# Interface mutations in a minibinder against a tetratricopeptide repeat protein

The target was a tetratricopeptide repeat-containing protein from Pseudomonadota.

Target sequence: METFELDDLTHEQIKAFCQLGDEHLEGGDFKAAIGQYNLAWELIPEPKNNWEAATWVLAAIGDACFQGGFFTSAKEALEYAMTCPDAVGNPFLHLRLGQALYEKEETDRAADELMRAYMAAGDEIFDNDDPKYFAFLKTRAVI

Starting binder sequence: MNKGLYDAKDATATVEFLDGSEETFSSKNGIILMAQEVSSDETIYNLAVKDDSGFHHYMEYKASNSSDENSVVRIRLEDGNGNVEEYDLK

All structures and binding outcomes came from computed models of the complex, and none was measured.

## The central strands and the N-terminus

In the first step, Ile32Ala/Met34Glu/Ala48Ser in the binder produced looser predicted binding than the starting design. All three original residues had rested against target Met119, with Met34 also reaching target Gly89 and Arg116. The variant could not be placed reliably on the target, plausibly because smaller or more polar side chains offered the methionine less nonpolar surface.

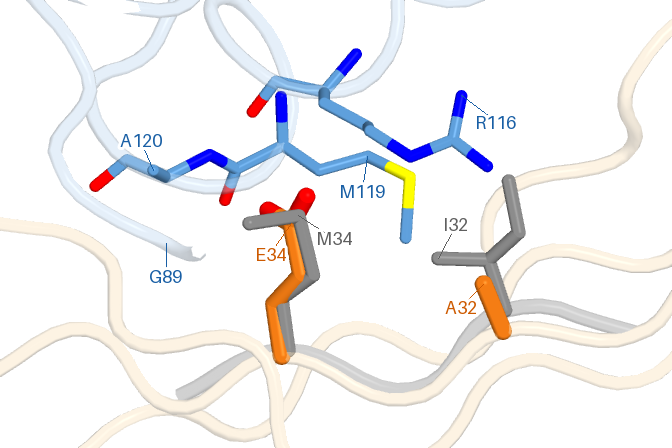
Met34Glu and Ile32Ala, overlaid on the earlier pose near target Gly89, Arg116 and Met119, with old side chains gray, new ones orange and target residues blue. Dashes in these pictures mark polar contacts in a single prediction; the discussion ignores those that don't recur across predictions.

Predicted engagement of the target by the Asn2Ser/Ile32Glu/Lys50Gly variant waned. Asn2 had no stable partner, but Ile32 had covered target Met119, and Lys50 had formed a salt bridge with target Asp112. No dependable pose emerged, so the loss of those interactions was only a likely explanation.

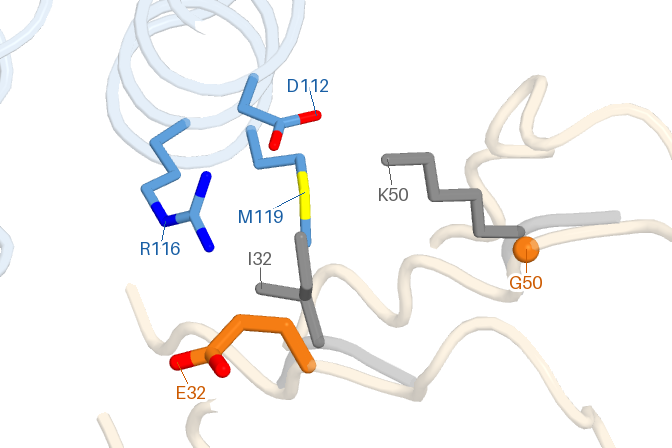
Ile32Glu and Lys50Gly, overlaid on the earlier pose near target Asp112, Arg116 and Met119.

Lys3Thr/Ile32Ala/Leu47Ala was predicted to bind more loosely than the starting design, which remained the running best. Lys3 and Leu47 had only grazed target Val88 and Met119, respectively, whereas Ile32 had lain against that methionine. The pose was again uncertain, and trimming two hydrophobic residues may have disturbed either the interface or the binder's fold.

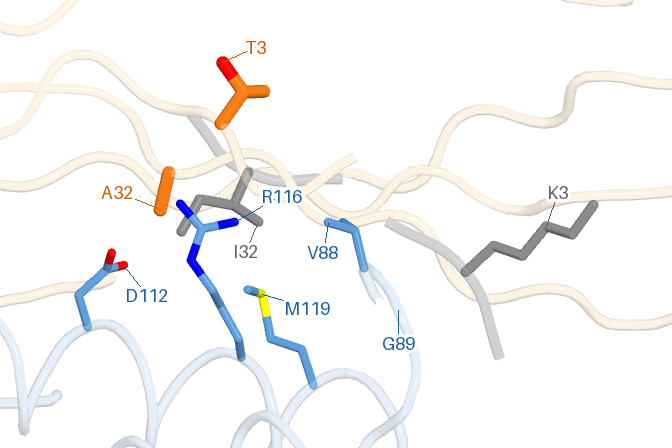
Ile32Ala and Lys3Thr with target Val88, Gly89, Asp112, Arg116 and Met119.

According to the structural model, Asn2Glu/Lys3Ile greatly increased binding, and the variant became the running best. Unlike the asparagine, Glu2 lay against target Val88 and Arg116 and formed a salt bridge with the arginine, while Ile3 made no lasting contact. Elsewhere, binder Tyr58 gained target Tyr118 and binder Met34 left target Gly89. The new charge pair may have helped, but the mutations were not separated.

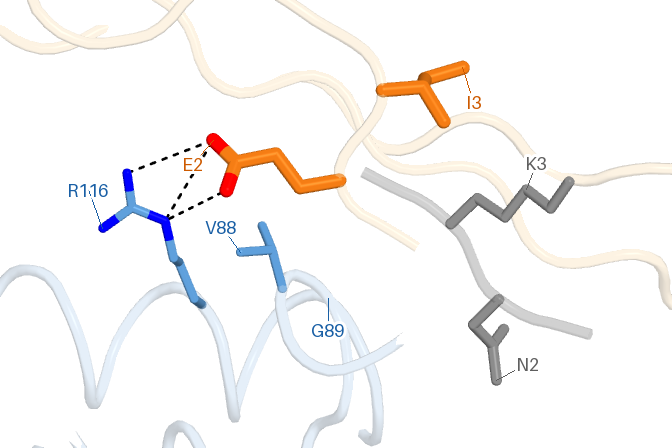
Asn2Glu and Lys3Ile near target Val88, Gly89 and Arg116, with the old binder overlaid on the new pose.

## The sixth strand and its neighbours

For the Glu2Asn/Phe55Ile/His56Tyr variant, the modelled interface bound better, and all three mutations were carried forward. Tyr56 took over the former role of Phe55, contacting target Asp112, Met115 and Ala141 and pairing its backbone with target Arg140 and Val142. It also hydrogen-bonded to Asp112, while Ile55 settled against Arg140 and Ala141. This arrangement apparently outweighed the loss of the Glu2 salt bridge and of a hydrogen bond from binder Asn46 to target Met119.

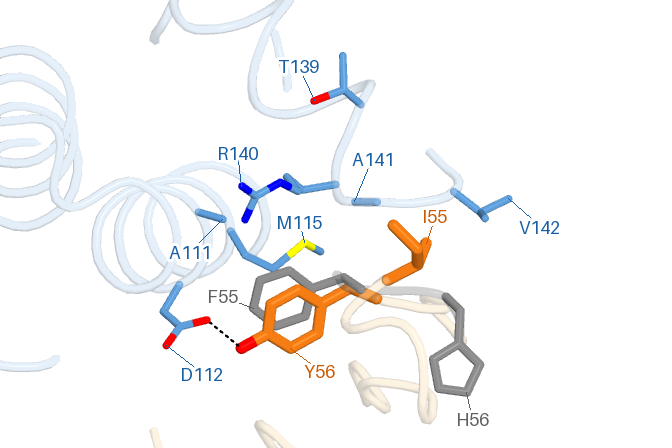
Phe55Ile and His56Tyr near target Asp112, Met115 and Arg140 to Val142, with the old binder overlaid on the new pose.

In the next step, Gln36Arg/Asn46Glu/Tyr58Asp lowered predicted binding. Tyr58 had spanned target Met115, Tyr118, Met119 and Ile143, whereas the short, charged aspartate reached only Met115 and probably suited this nonpolar patch poorly. Arg36 also lacked the glutamine's hydrogen bond to the backbone of target Ala120, although Glu46 gained contact with Met119.

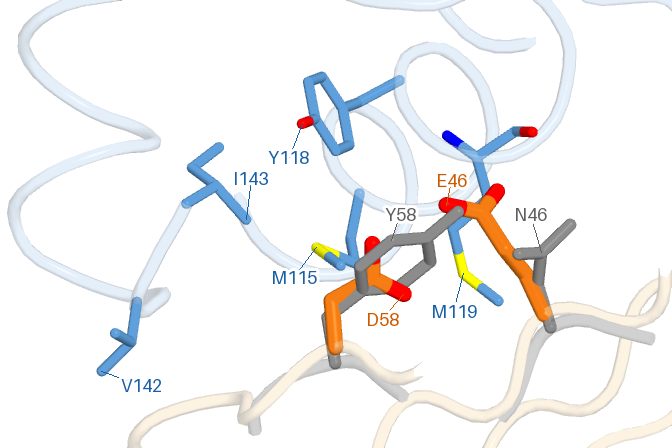
Tyr58Asp and Asn46Glu with target Met115, Tyr118, Met119 and Ile143.

Compared with the running best, Asn46Tyr/Ile55Gln/Tyr56Leu produced much looser binding in the model. Leu56 preserved the backbone pairing but lost both the packing and the hydrogen bond with target Asp112, and Gln55 no longer reached target Ala141. Tyr46 gained contact with target Met119. Backbone pairing therefore seemed insufficient without suitable side chains around it.

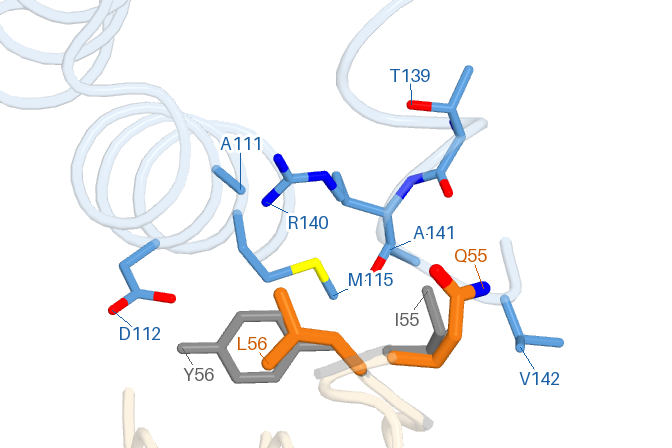
Tyr56Leu and Ile55Gln with target Asp112, Met115, Arg140 and Ala141.

## Contacts around target Asp112, Arg116 and Met119

Computed engagement of the target weakened with Asp7Thr/Lys50Glu. Thr7 replaced a salt bridge to target Arg116 with a hydrogen bond, and Glu50 gave up the bridge to target Asp112, merely brushing target Arg140. A new contact between binder Tyr56 and target Ala111 apparently did not make up for the lost charge pairing.

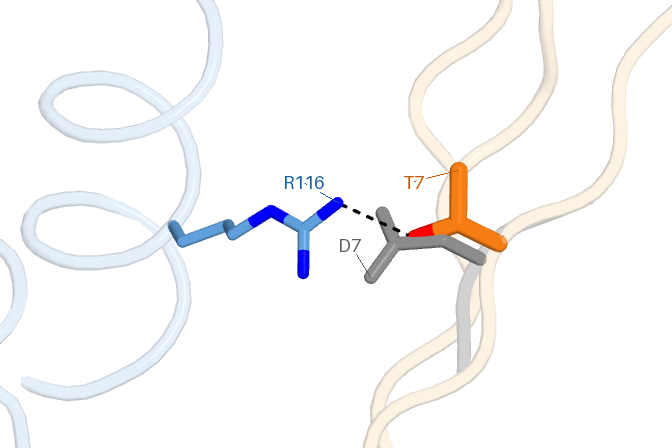
Asp7Thr beside target Arg116.

Ile32Asn/Asn46Phe was expected to bind less tightly than the running best. Asn32 kept target Met119 and hydrogen-bonded to target Arg116 but lost target Met115, while Phe46 hardly met the target. Binder Leu5 and Gln36 also lost contacts as others formed elsewhere, so reduced nonpolar cover at position 32 was just one possible cause.

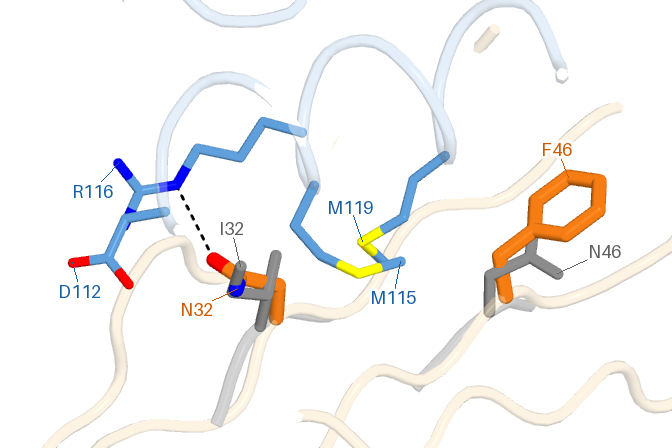
Ile32Asn and Asn46Phe with target Met115, Arg116 and Met119.

In the structural model, Asn2Lys/Ile32Tyr sharply decreased binding. Lys2 found no stable partner, and Tyr32 exchanged contact with target Met115 for packing and a hydrogen bond with target Arg116. Binder Leu5 lost target Gly89 and Arg116. The ring may have fitted less well than isoleucine, but hydrogen bonds to the target backbone appeared elsewhere, and the contacts did not explain so large a drop.

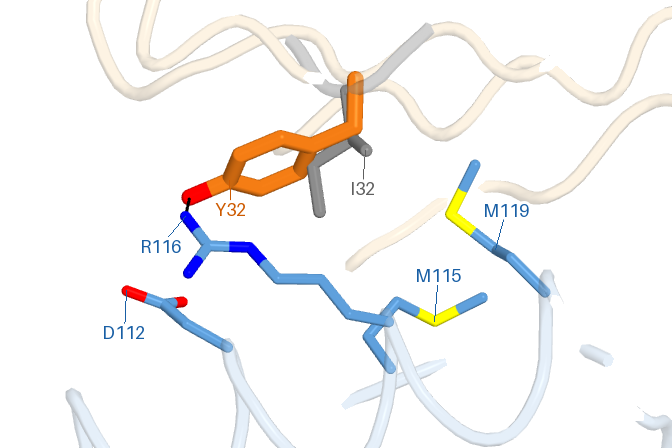
Ile32Tyr with target Asp112, Met115, Arg116 and Met119.

With Met1Ser/Gly4Leu/Asn46His, the interface was predicted to bind better, and this variant became the running best. His46 leaned on target Met119, which the asparagine had only skimmed, whereas positions 1 and 4 had no consistent contact before or after. Binder Tyr58 gained a backbone hydrogen bond with target Val142, and binder Leu5 left target Gly89. No single mutation could be credited.

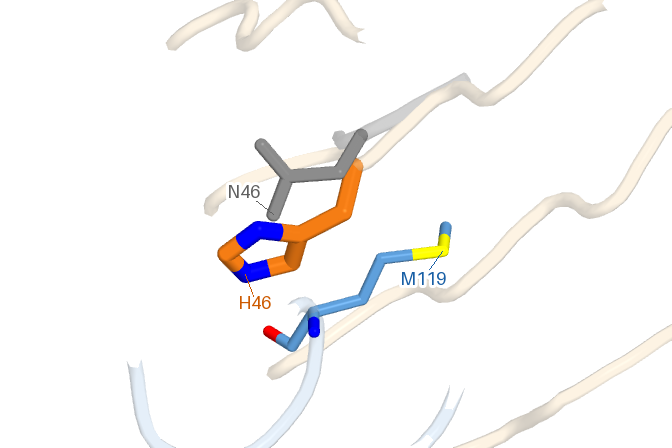
Asn46His beside target Met119.

## The first strand and the rest of the sheet

Here Asp7Leu alone lowered computed binding. The aspartate had formed a salt bridge with target Arg116, and leucine made no lasting contact in its place. This isolated change gave the clearest evidence that the arginine favored an acidic partner at position 7.

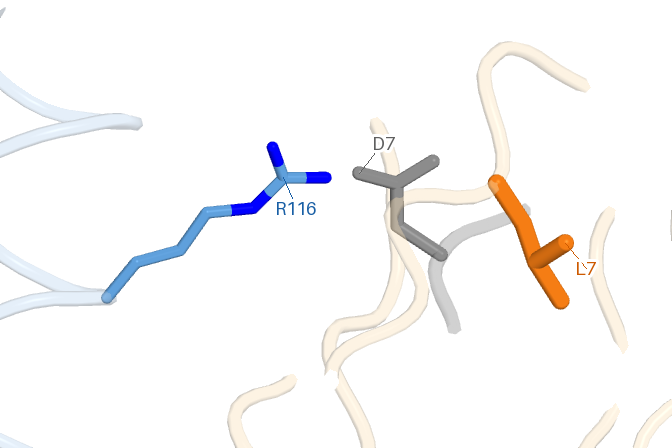
Asp7Leu beside target Arg116.

Leu5Asp/His46Leu/Lys50His produced looser predicted binding than the running best. Asp5 stayed against target Val88 and added a salt bridge to target Arg116, and Leu46 retained target Met119. However, His50 lost the bridge to target Asp112, and binder Ile32 and His57 lost target Met115 and Val142, respectively. A further charge pair at Arg116 seemingly could not offset these losses.

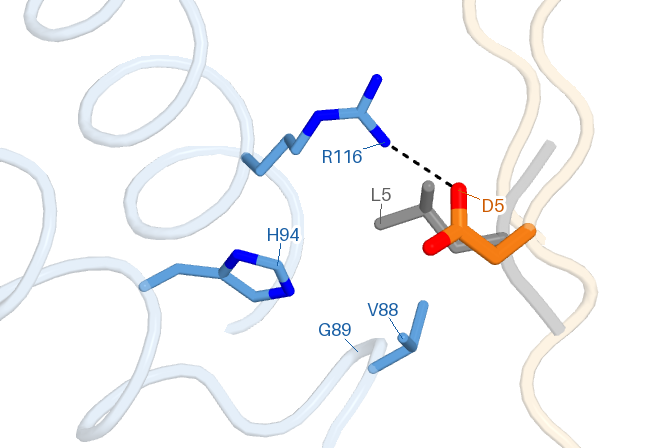
Leu5Asp with target Val88, Gly89, His94 and Arg116.

Modelled engagement by the Leu5Asp/Asp7Ile/Tyr58Thr variant declined. Neither Asp5 nor Ile7 held a stable contact, so moving the acid along the strand did not preserve the bridge to target Arg116. Thr58 only grazed target Met115 and Val142, lacking the tyrosine's broad packing and backbone hydrogen bond. Both losses probably contributed.

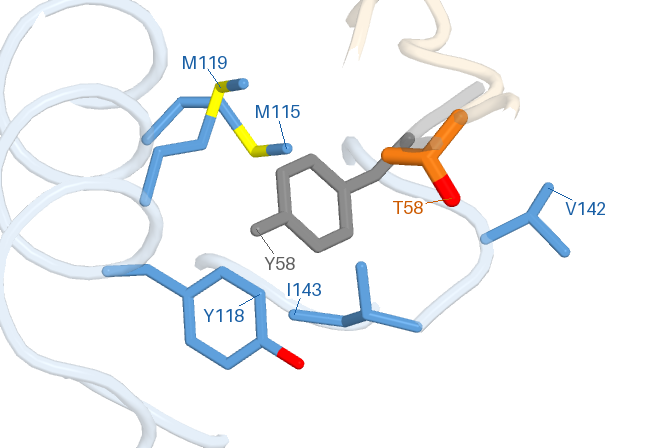
Tyr58Thr with target Met115, Tyr118, Met119 and Val142.

The prediction marked Leu5Trp/His46Tyr/Tyr58Phe as probably looser than the running best. Trp5 added target Gly89, and Phe58 kept the nonpolar patch and reached target Ile143. Yet the backbone bond from position 58 to target Val142 disappeared, Tyr46 scarcely met target Met119, and binder Ile32 lost target Met115. Added aromatic surface apparently did not compensate.

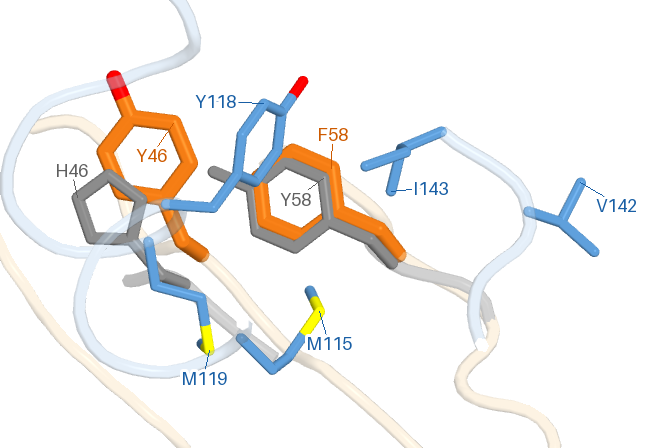
Tyr58Phe and His46Tyr with target Met115, Tyr118, Met119, Val142 and Ile143.

## The N-terminal residues and position 48

According to the model, Ile3Lys increased binding, and this return to the starting residue was kept. Ile3 had brushed target Gly89, while Lys3 had no steady partner. Binder Ser1 now met target Pro91, and binder Asn2 hydrogen-bonded to the backbone of target Met119 and Ala120, although Leu5 and Ile32 lost some packing. The benefit was probably indirect, with a solvent-friendly lysine letting the terminus settle differently.

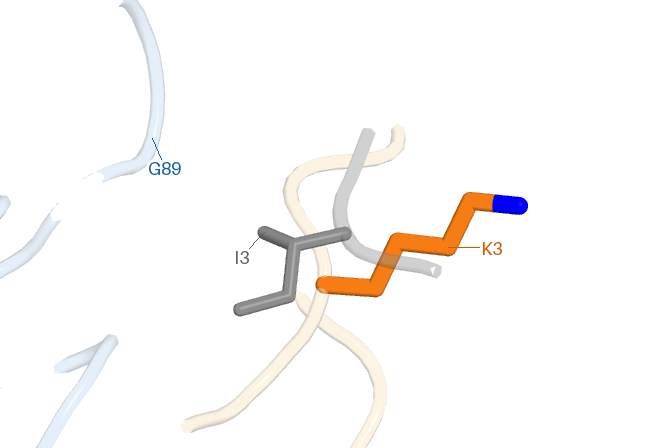
Ile3Lys near target Gly89.

For the Ser1Val/Leu47Phe/Ala48Tyr variant, the predicted interface bound far worse. Val1 lost target Pro91, and Phe47 made no stable contact. Tyr48 extended beyond the alanine's partners, target Met115 and Met119, to target Tyr118 and the Val142 backbone, but binder Ile32 and Met34 both came away from Met119. The bulky ring may have displaced its neighbours.

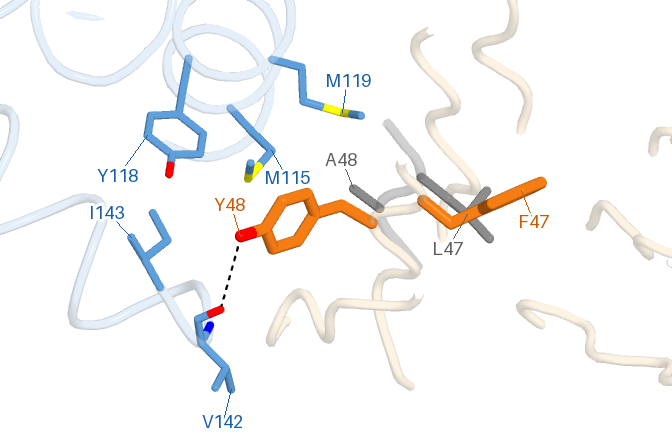
Ala48Tyr and Leu47Phe with target Met115, Tyr118, Met119 and Val142.

Here Asn2Leu/Ile32Met/Ala48Met lowered expected binding. Leu2 touched target Ala120 and Ala121 but lacked the asparagine's hydrogen bonds. Met48 added target Tyr118 and Ile143, while binder Met32 and Met34 no longer held target Arg116 and Met119. A larger residue at position 48 again appeared to gain contacts at its neighbours' expense, though it was not tested alone.

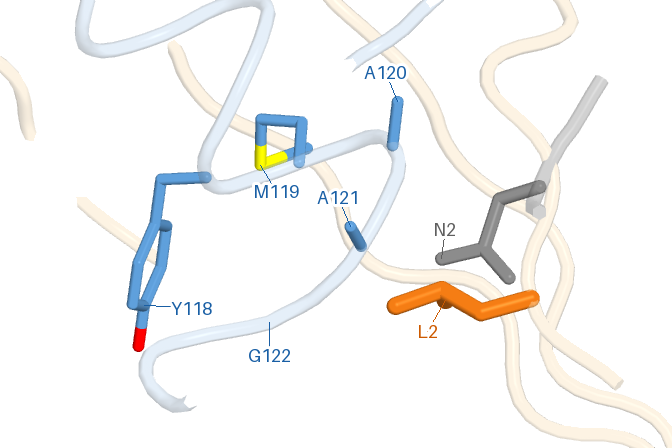
Asn2Leu with target Met119, Ala120 and Ala121.

## The whole interface

The best design overall was the running best obtained with Ile3Lys. It differed from the start by Met1Ser/Gly4Leu/Asn46His/Phe55Ile/His56Tyr and was predicted to bind far better, with a confidently modelled interface.

Final binder sequence: SNKLLYDAKDATATVEFLDGSEETFSSKNGIILMAQEVSSDETIYHLAVKDDSGIYHYMEYKASNSSDENSVVRIRLEDGNGNVEEYDLK

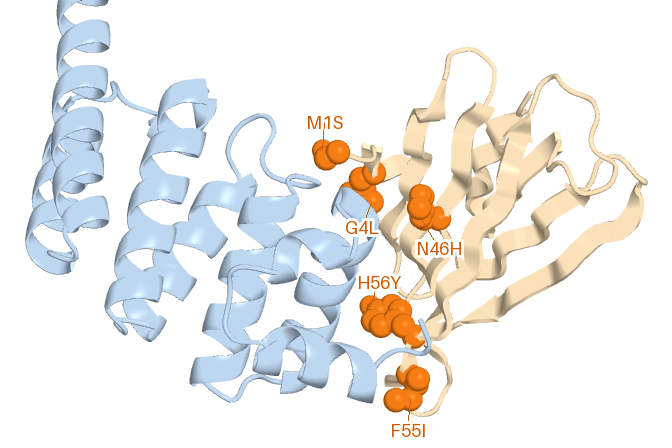
The final complex, with the target pale blue, the binder pale orange and side chains that differ from the start as orange spheres.

The predictions favored a nonpolar centre over target Met115, Tyr118 and Met119, supplied by binder Ile32, Met34, a small Ala48 and an aromatic Tyr58. Beside it they favored complementary charges, with an acid at position 7 for target Arg116 and a lysine at position 50 for target Asp112. At the target's C-terminal end, the preferred design placed Ile55 against Arg140 and Ala141 and paired the backbones of Tyr56 and Tyr58 with the target chain, while Tyr56 also hydrogen-bonded to Asp112. A polar binder N-terminus completed the interface, with Ser1 on target Pro91, Asn2 bonded to the target backbone and lysine preferred to isoleucine at position 3.

The predictions disfavored variants that removed either salt bridge, replaced Ile32, enlarged Ala48, or exchanged Tyr56 or Tyr58 for a smaller, nonaromatic residue. Only the preferences at positions 3 and 7 rested on single mutations, and the others were inferred from combinations. Overall, the models favored keeping the nonpolar centre and its flanking charges intact over adding bulk or hydrogen bonds at their expense.